# A Worked Example: Mutating a Nanobody Against a DUF4160 Domain Protein

The target was a DUF4160 domain-containing protein from Cyanophyceae, and the binder was a nanobody.

Target sequence: MVTVFKQDGLSFRVFPNDHLPSHVHVFKAGGEARIEIAGKDGKAHAITNNGLNRKDLAKAVALVQENQALLLQKWSEYHGEIH

Starting nanobody: QVQLQESGGGLVQAGGSLRLSCAASGSNGSFYGNGWYRQAPGKLRELVAAISINGNIYYADSVKGRFTISRDNAKNTVYLQMNSLKAEDTAVYYCNAVDEVEDRFKPYWGQGTQVTVSS

Predicted complex (target, then binder):
């Protein structure tokens, strides 16, 4: 697990053994959301939400969208550097 | 099969410029993400610049203002314009691309191109 960045109490993390499409886990105060970094429309989308309120979830999606390039590369370092 | 080939590396004096290219073959469209990494002797490979399908761009602090990433989708090629080169920019530069294969994202890596900055 790598924490890519933190902002406004939200922690954006990438996990090495996820089986879902490229996504980031976002944590706040015991809550967790999973957000697709780039859908087929090129936009970030919430996949699941367990415990983030509506405002925090909207902020999480916006921050993933604003940092898509970095998050995709950090995701790819875990899911594609296999020899 | 997607294959990436870097070009444009070489020997250049400090203060000079180089333009690296990363040409992709075997893909029918835009990648979800593209990146440039570098690895100097005795150091870990580091992300230098990235561009994503929504147009978001990232630069490492060490290269901001000096390096520019760009993408030409018609040529399926990603560029890294490197200006004001310094000795610490000496490294093997690798390009990366993220594409979708069988409903999963898959990253691809080039073999690398050497950049050497002399004083």
């Amino acid at each position: 697990m790598v924490t890519v960045f933190k902002q406004d109490g939200l922690s954006f993390r990438v996990f090495p053994n996820d089986h879902l499409p490229s996504h980031v886990h976002v944590f706040k105060a015991g809550g967790e959301a999973r957000i697709e970094i780039a859908g087929k429309d090129g936009k970030a989308h919430a996949i699941t939400n367990n415990g983030l309120n509506r405002k925090d979830l909207a902020k999480a999606v916006a921050l993933v969208q604003e940092n898509q390039a970095l998050l995709l590369q950090k995701w790819s370092e875990y899911h594609g550097e296999i020899h | 099969q997607v294959q990436l080939q870097e070009s444009g590396g070489g020997l250049v004096q400090a203060g000079g410029s180089l333009r690296l290219s990363c040409a992709a073959s075997g893909s029918n469209g835009s990648f979800y993400g593209n990146g440039w990494y570098r690895q100097a002797p005795g150091k870990l490979r580091e992300l230098v610049a990235a561009i994503s399908i929504n147009g978001n761009i990232y630069y490492a602090d060490s290269v901001k203002g000096r390096f520019t990433i760009s993408r030409d989708n018609a040529k399926n090629t990603v560029y890294l314009q490197m200006n004001s080169l310094k000795a610490e920019d000496t490294a093997v530069y690798y390009c990366n691309a993220v594409d979708e294969v069988e409903d999963r994202f898959k990253p691809y890596w080039g073999q690398g191109t050497q950049v050497t900055v002399s004083s």

Residues are numbered sequentially along each chain. What follows is predicted, structures and changes in binding alike; nothing was measured.

The nanobody sat mainly against a helical stretch of the target. From CDR2, Ser52, Asn54 and Asn56 hydrogen-bonded around the target's Gln65 to Ala69, while Ala50 and Tyr58 packed on Ala69 and Leu70. Framework Tyr37 and CDR3 Asn96 hydrogen-bonded to the target's Gln73. Elsewhere in CDR3, Phe105 packed on the target's Ser22 and Trp75, Pro107 lay on Ser76 and Gly80, and Glu100 formed a salt bridge with Lys40. This design was the first lead.

## 1. Gly35 to Leu with Asn54 to Asp

For Gly35 to Leu with Asn54 to Asp, the predicted outcome was a large loss of affinity, so the starting design remained the current lead. In CDR1, Gly35 had only grazed the target's Gln73. In CDR2, the Asn54 side chain had hydrogen-bonded to Gln68 and to the backbone of Gln65. The mutant gave no reliable pose, so its contacts could not be compared. Asp is close to Asn in size but negatively charged, which may have unsettled those bonds; the added bulk of Leu35 may equally have been at fault.

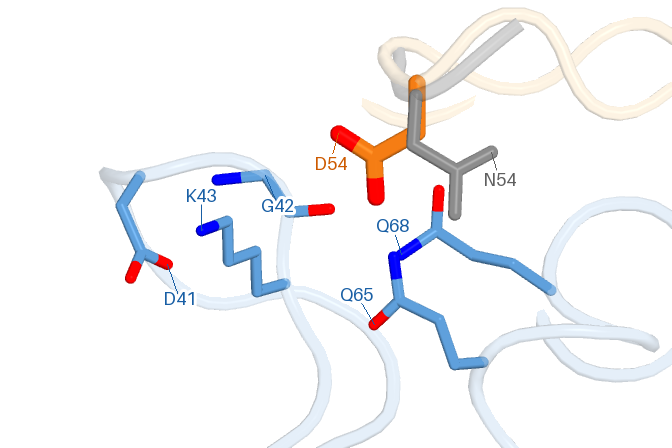
Asn54 to Asp, laid onto the earlier pose: old side chain gray, new one orange, and target residues, including Gln65 and Gln68, blue. The close-ups each come from a single predicted structure, whose polar contacts are dashed; some don't hold up in repeat predictions, and the text doesn't count them.

## 2. Gly33 to Val with Asp103 to Asn

In simulations of the complex, the mutant with Gly33 to Val and Asp103 to Asn was predicted to bind more favorably than the current lead, and it became the new lead. Gly33, in CDR1, had made only slight contact with the target's Leu72 and Gln73; Val33 packed on both and on Ala69. Asn103, in CDR3, gained just a faint contact with Leu20. The pose shifted, and Phe105 added packing on Leu20. The nonpolar Val side chain probably helped, though the two mutations were not separated.

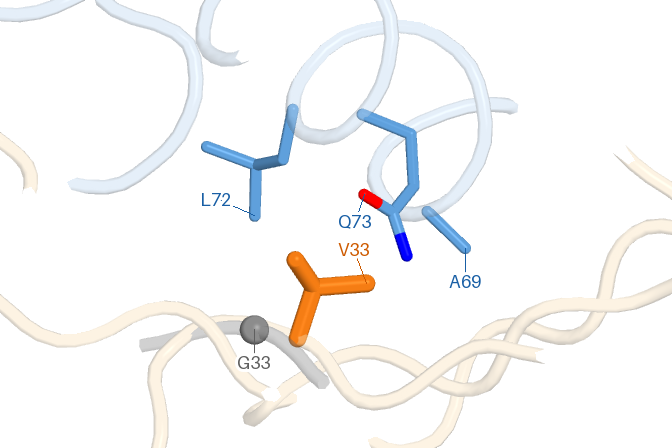
Gly33 to Val, with the target's Ala69, Leu72 and Gln73.

## 3. Phe105 to His with Pro107 to Tyr

Following Phe105 to His and Pro107 to Tyr, both in CDR3, predicted binding was essentially unaltered, and the current lead was kept. Phe105 had packed on the target's Leu20, Ser22, Leu72 and Trp75. His105 kept Leu20 and Trp75 and hydrogen-bonded to Ser22 and Ser76. Tyr107 packed on Ser76, Glu77 and Gly80, where Pro107 had touched only Gly80, and its backbone bonded to those of Glu81 and His83. The new polar contacts may simply have offset the lost nonpolar ones.

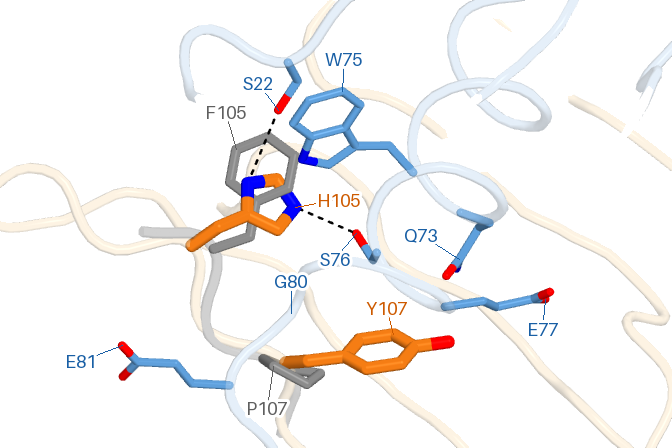
Phe105 to His and Pro107 to Tyr, with target residues including Ser22, Trp75, Ser76 and Glu81.

## 4. Gly35 to Tyr with Ile51 to Leu

With Gly35 to Tyr and Ile51 to Leu, the nanobody was predicted to grip the target far worse, and the current lead stood. Neither original residue had done much at the interface: Gly35 brushed the target's Gln73, and Ile51, in CDR2, brushed Ala69. No dependable pose emerged for the mutant. Ile to Leu is a modest change in shape, whereas Tyr is far larger than Gly, so crowding at position 35 is a plausible, unproven cause.

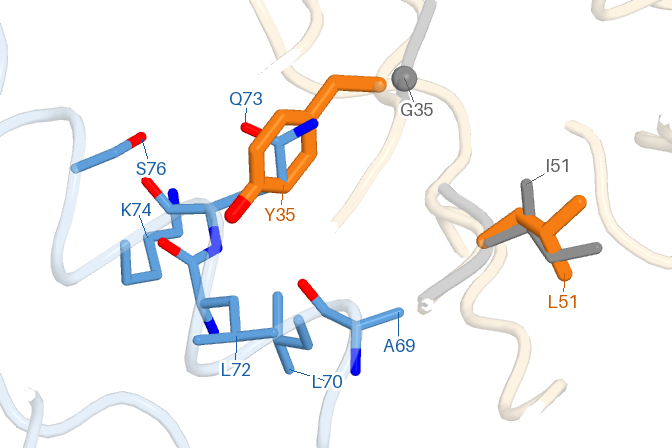
Gly35 to Tyr and Ile51 to Leu, laid onto the earlier pose, with target residues including Ala69, Leu72 and Gln73.

## 5. Asn34 to Leu with Phe105 to Arg

The next mutant carried Asn34 to Leu and Phe105 to Arg; binding was predicted to hold at about the same level, and the lead did not change. Residue 34, in CDR1, only grazed the target's Gln73 before and after. Arg105 kept packing on Trp75 and hydrogen-bonded to Ser22 and to the backbone of Ala38, but gave up Leu20 and Leu72. Arg's long, polar side chain may have traded nonpolar packing for hydrogen bonds at little net cost.

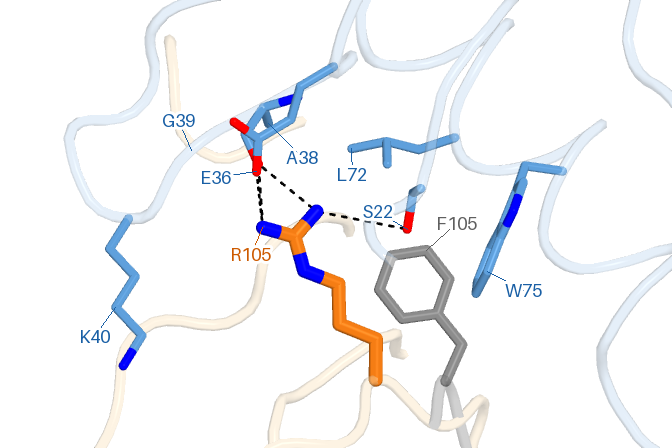
Phe105 to Arg, with target residues including Ser22, Ala38 and Trp75.

## 6. Ser52 to Arg with Phe105 to Trp

Ser52 to Arg with Phe105 to Trp was strongly unfavorable against the target in the prediction, and the current lead was retained. In CDR2, Ser52 had hydrogen-bonded to the target's Gln68 and packed on Gln68 and Ala69; Arg52 packed on Gln73 instead. Trp105 left the Phe105 site for Val4, Leu70 and Lys74, in a different overall pose. Both new side chains are larger, and the old arrangement may not have accommodated them.

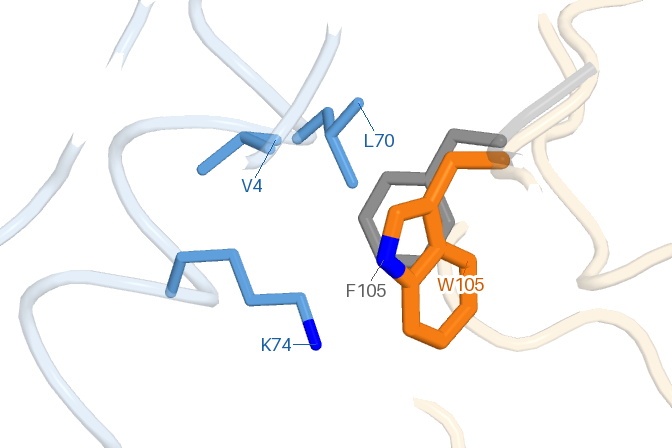
Phe105 to Trp, with the old binder laid onto the new pose and the target's Val4, Leu70 and Lys74.

## 7. Asn103 to Leu with Phe105 to Gln

For Asn103 to Leu with Phe105 to Gln, the predicted outcome was a loss of affinity, and the current lead carried on. Neither new CDR3 side chain held a steady contact, so Phe105's packing on the target's Leu20, Ser22, Leu72 and Trp75 disappeared. The pose shifted, and Ser52 and the Asn54 backbone lost their hydrogen bonds to Gln68. Gln is polar and lacks an aromatic ring, which may explain the lost packing.

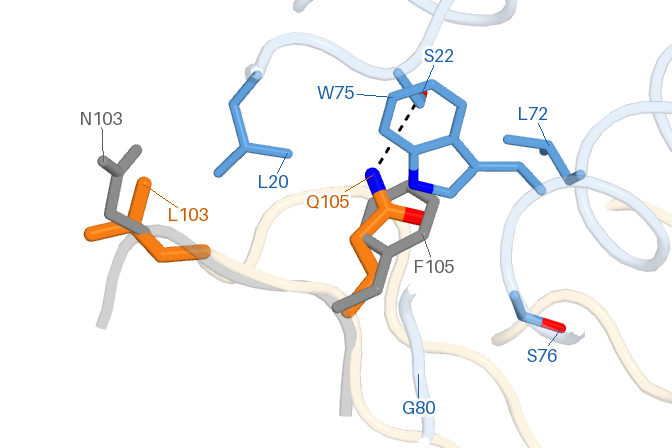
Phe105 to Gln and Asn103 to Leu, with target residues including Leu20, Ser22, Leu72 and Trp75.

## 8. Val33 to Arg with Asn56 to Ser

In simulations, the mutant with Val33 to Arg and Asn56 to Ser was predicted to bind far less favorably than the current lead, which was kept. Val33 had packed on the target's Ala69, Leu72 and Gln73. The Asn56 side chain, in CDR2, had hydrogen-bonded to the backbone of Glu66, Gln68 and Ala69. The mutant had no trustworthy pose. A charged Arg suits a partly nonpolar patch poorly, and Ser is too short to replace Asn fully; either could have contributed.

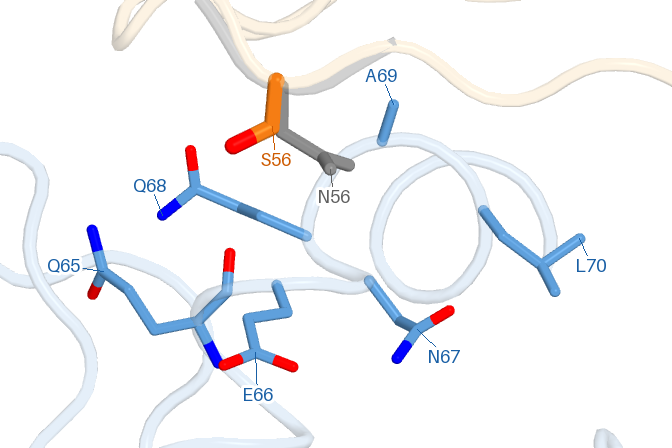
Asn56 to Ser, laid onto the earlier pose, with target residues including Glu66, Gln68 and Ala69.

## 9. Ser52 to Asn with Phe105 to Ser

Following Ser52 to Asn and Phe105 to Ser, predicted binding was greatly reduced, and the current lead was unchanged. Asn52 gave up Gln68 and Ala69 on the target, packing on Gln73 and hydrogen-bonding to Ser76 in a different pose. Ser105 only skimmed Leu70. A small, polar Ser cannot supply the nonpolar surface of Phe, a likely part of the loss.

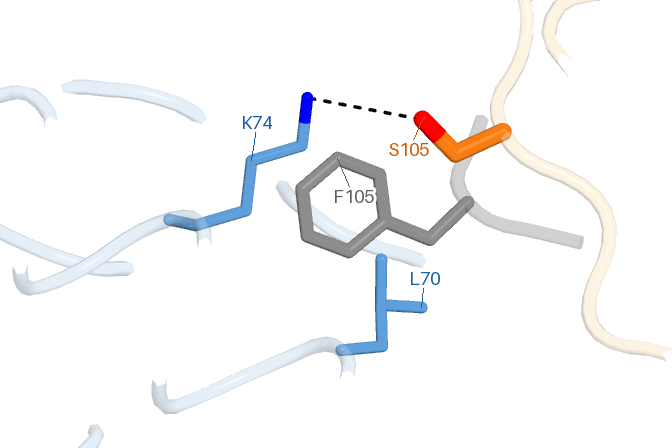
Phe105 to Ser, with the old binder laid onto the new pose and the target's Leu70 and Lys74.

## 10. Asn96 to Gly with Arg104 to Tyr

With Asn96 to Gly and Arg104 to Tyr, both in CDR3, the nanobody was predicted to grip the target worse, and the current lead remained. Asn96 had hydrogen-bonded to the target's Gln73; Gly96 has no side chain to do so. Arg104 had barely met Leu20, and Tyr104 held no steady contact. The pose also changed, so the missing hydrogen bond is only a partial explanation.

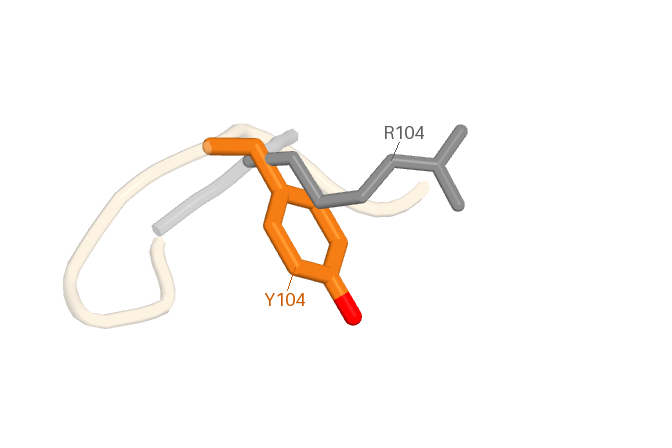
Arg104 to Tyr, with the old binder laid onto the new pose and no target residue close enough to be drawn.

## 11. Ile51 to Trp with Ser52 to Ala

Ile51 to Trp and Ser52 to Ala were tested together in CDR2; binding was predicted to worsen greatly, and the current lead was kept. Ile51 had made slight contact with the target's Ala69, while Ser52 had hydrogen-bonded to Gln68. The mutant settled into no credible pose. Ala cannot form the Ser side chain's hydrogen bond, and Trp is much bulkier than Ile; their shares of the loss are unknown.

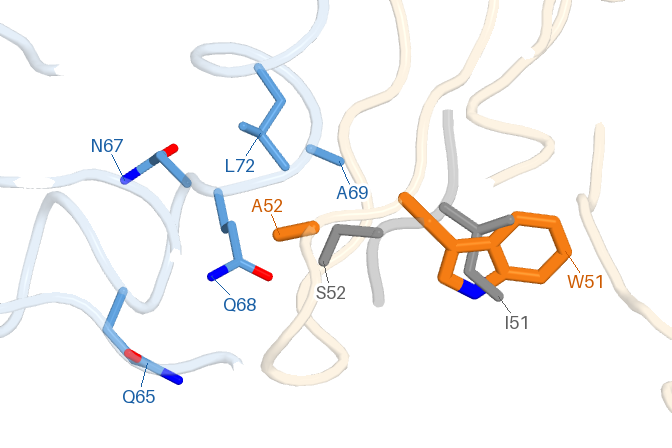
Ser52 to Ala and Ile51 to Trp, laid onto the earlier pose, with target residues including Gln68, Ala69 and Leu72.

## 12. Ser52 to Val with Arg104 to Tyr

Ser52 to Val with Arg104 to Tyr had almost no predicted effect on binding, and the lead did not change. Val52 lost the hydrogen bond to the target's Gln68 and packed on Gln73, while Tyr104 again made no steady contact. The pose was different, and these contacts alone do not explain why predicted binding held.

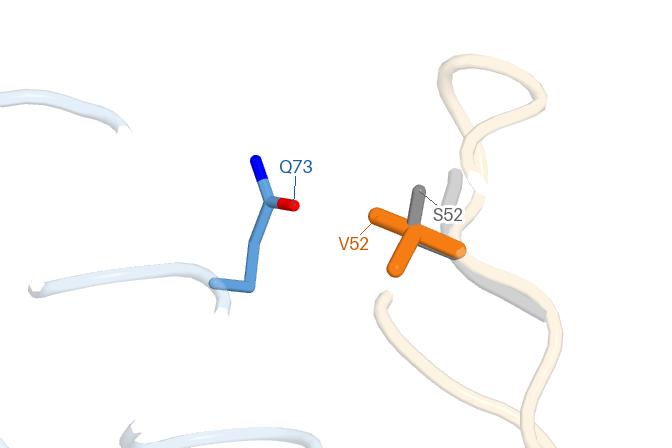
Ser52 to Val, with the old binder laid onto the new pose and the target's Gln73.

## 13. Val33 to Phe with Asn96 to Asp

For Val33 to Phe with Asn96 to Asp, the predicted outcome was a large loss of affinity, leaving the current lead in place. Val33 had packed on the target's Ala69, Leu72 and Gln73, and Asn96 had hydrogen-bonded to Gln73. No reliable pose was found for the mutant. Phe's greater size or Asp's negative charge may have been poorly tolerated, but the pair cannot tell them apart.

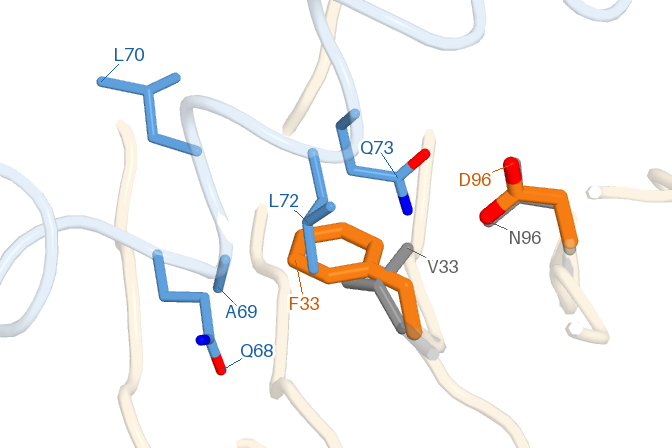
Val33 to Phe and Asn96 to Asp, laid onto the earlier pose, with target residues including Ala69, Leu72 and Gln73.

## 14. Tyr32 to Trp with Gly35 to Phe

In simulations, the mutant with Tyr32 to Trp and Gly35 to Phe, both in CDR1, was predicted to bind far less favorably than the current lead, which stayed. Tyr32 had lightly touched the target's Ala38 and Leu72, and Gly35 had touched Gln73. The mutant's pose was too uncertain to interpret. Both changes added aromatic bulk, most sharply at Gly35, so crowding is again a reasonable inference.

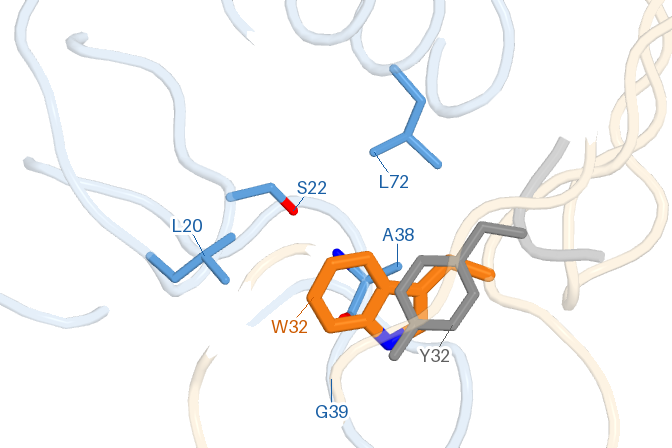
Tyr32 to Trp, with target residues including Ala38 and Leu72.

## 15. Lys106 to Ile with Pro107 to Met

Following Lys106 to Ile and Pro107 to Met in CDR3, predicted binding was enhanced, and this mutant became the new lead. Lys106 had held no steady contact; Ile106 packed on the target's Glu81 and His83. Met107 packed on Ser76, and its backbone bonded to those of Glu81 and His83. Arg104 gained a salt bridge with Glu81, and Tyr108 packed on His83. The added nonpolar side chains may have helped CDR3 engage the target's C-terminal end.

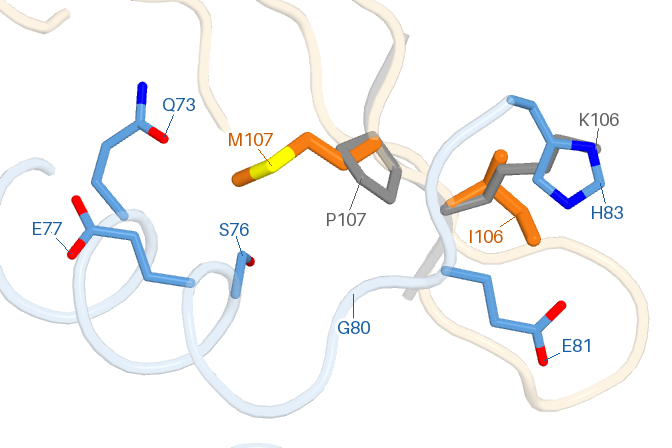
Pro107 to Met and Lys106 to Ile, with target residues including Ser76, Glu81 and His83.

## 16. Gly35 to Arg with Ile53 to Ala

With Gly35 to Arg and Ile53 to Ala, the nanobody was predicted to grip the target far worse, and the current lead was kept. Gly35 had only grazed the target's Gln73; Ile53, in CDR2, had lightly touched Ala38, Gly42 and Gln68. No firm pose resulted. Arg brings both bulk and charge to a position that held neither, a probable but not isolated cause.

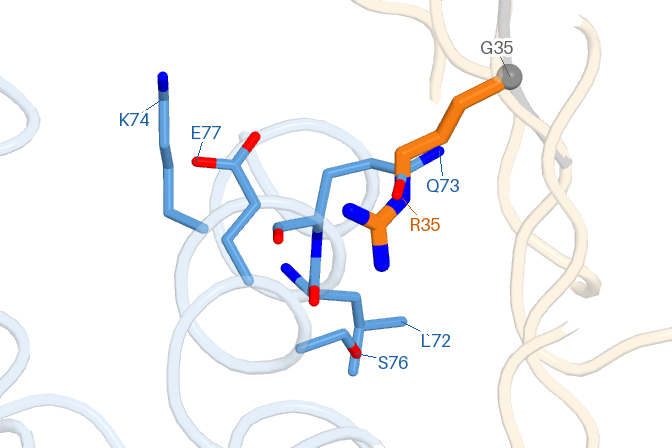
Gly35 to Arg, laid onto the earlier pose, with target residues including Leu72, Gln73 and Glu77.

## 17. Asn56 to Asp with Phe105 to Gly

The mutant with Asn56 to Asp and Phe105 to Gly was predicted to bind much worse, and the current lead stood. Asp56 kept hydrogen bonds to the backbone of the target's Gln68 and Ala69 but lost the one to Glu66. Gly105 kept only a backbone bond with Glu81, losing all packing on Leu20, Ser22 and Trp75. The pose shifted, and Asn54 lost its bonds to the backbone of Gln65 and from its own backbone to Gln68. Repulsion between Asp56 and nearby Glu66 may have contributed, alongside the missing Phe ring.

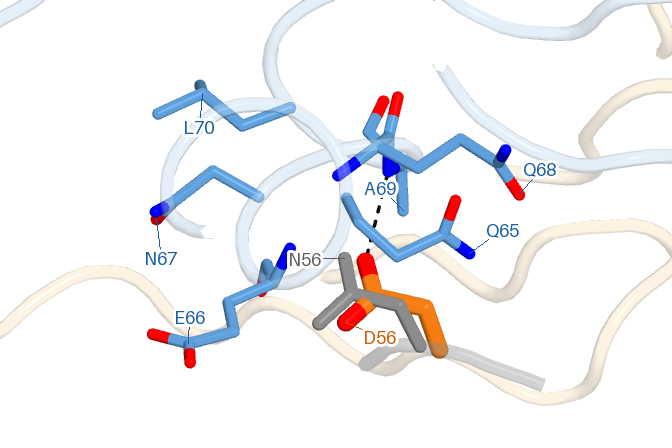
Asn56 to Asp, with target residues including Glu66, Gln68 and Ala69.

## 18. Tyr32 to Ile with Ile106 to Arg

Tyr32 to Ile with Ile106 to Arg was favorable against the target in the prediction, and the mutant became the new lead. Ile32 packed on the target's Leu72, which Tyr32 had barely touched; a nonpolar side chain suits Leu. Arg106 kept packing on His83 but gave up Glu81, and Phe105 gained packing on Ser76. The predicted gain cannot be assigned to either mutation alone.

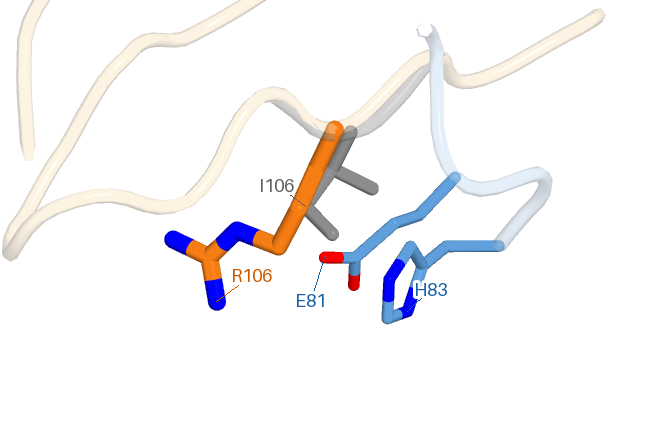
Ile106 to Arg, with the target's Glu81 and His83.

## The final design

This last mutant was the overall best, and its predicted binding was far better than that of the starting design. It carried Ile32, Val33, Asn103, Arg106 and Met107.

Final nanobody: QVQLQESGGGLVQAGGSLRLSCAASGSNGSFIVNGWYRQAPGKLRELVAAISINGNIYYADSVKGRFTISRDNAKNTVYLQMNSLKAEDTAVYYCNAVDEVENRFRMYWGQGTQVTVSS

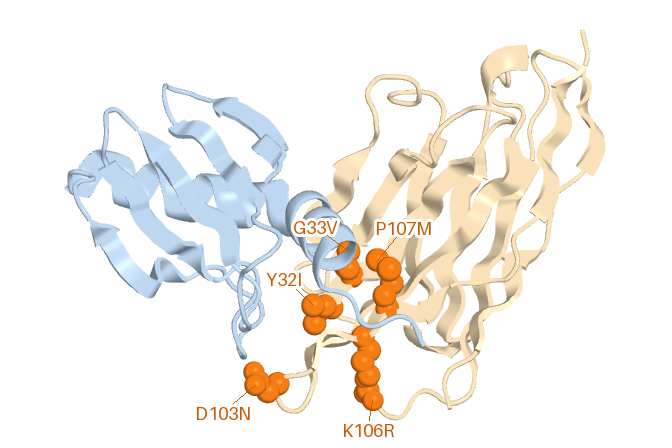
The whole final complex, target pale blue and binder pale orange, with side chains that differ from the start as orange spheres.

## What this target wants from a binder

The predictions favor a nonpolar CDR1 contact with the target's Leu72 and its neighbors. Val33 and Ile32 both arrived in mutants with improved predictions, whereas Arg33, Phe33 and Trp32 appeared in much weaker ones. Position 35 is best left as Gly: Leu, Tyr, Phe and Arg each coincided with a large predicted loss, though always beside a second mutation.

In CDR2, the predictions favor keeping Asn54 and Asn56, whose side chains hydrogen-bond along the target's Gln65 to Ala69. Asp at either position, and Ser at 56, accompanied large predicted losses. Ser52 contributes a hydrogen bond to Gln68 but is not strictly required, since Val52 was tolerated in another pose. Ile51 and Ile53 are safer unchanged, on thinner evidence.

In CDR3, Asn96 is worth keeping for its hydrogen bond to Gln73. Position 105 favors Phe, which packs on Leu20, Ser22 and Trp75. His and Arg were tolerated there, while Gln, Ser, Gly and Trp came with predicted losses, each in company with another change. Near the target's Glu81 and His83, Met107 is favored, along with Ile or, in the final design, Arg at 106. Arg104 adds a salt bridge with Glu81; Tyr104 was tolerated in one earlier mutant and came with a loss in another, both before that bridge had formed.

Above all, the predictions advise against bulk at Gly35, charge at Val33 and the loss of the CDR2 asparagines. Because every mutant changed two residues, these remain tendencies, not isolated effects.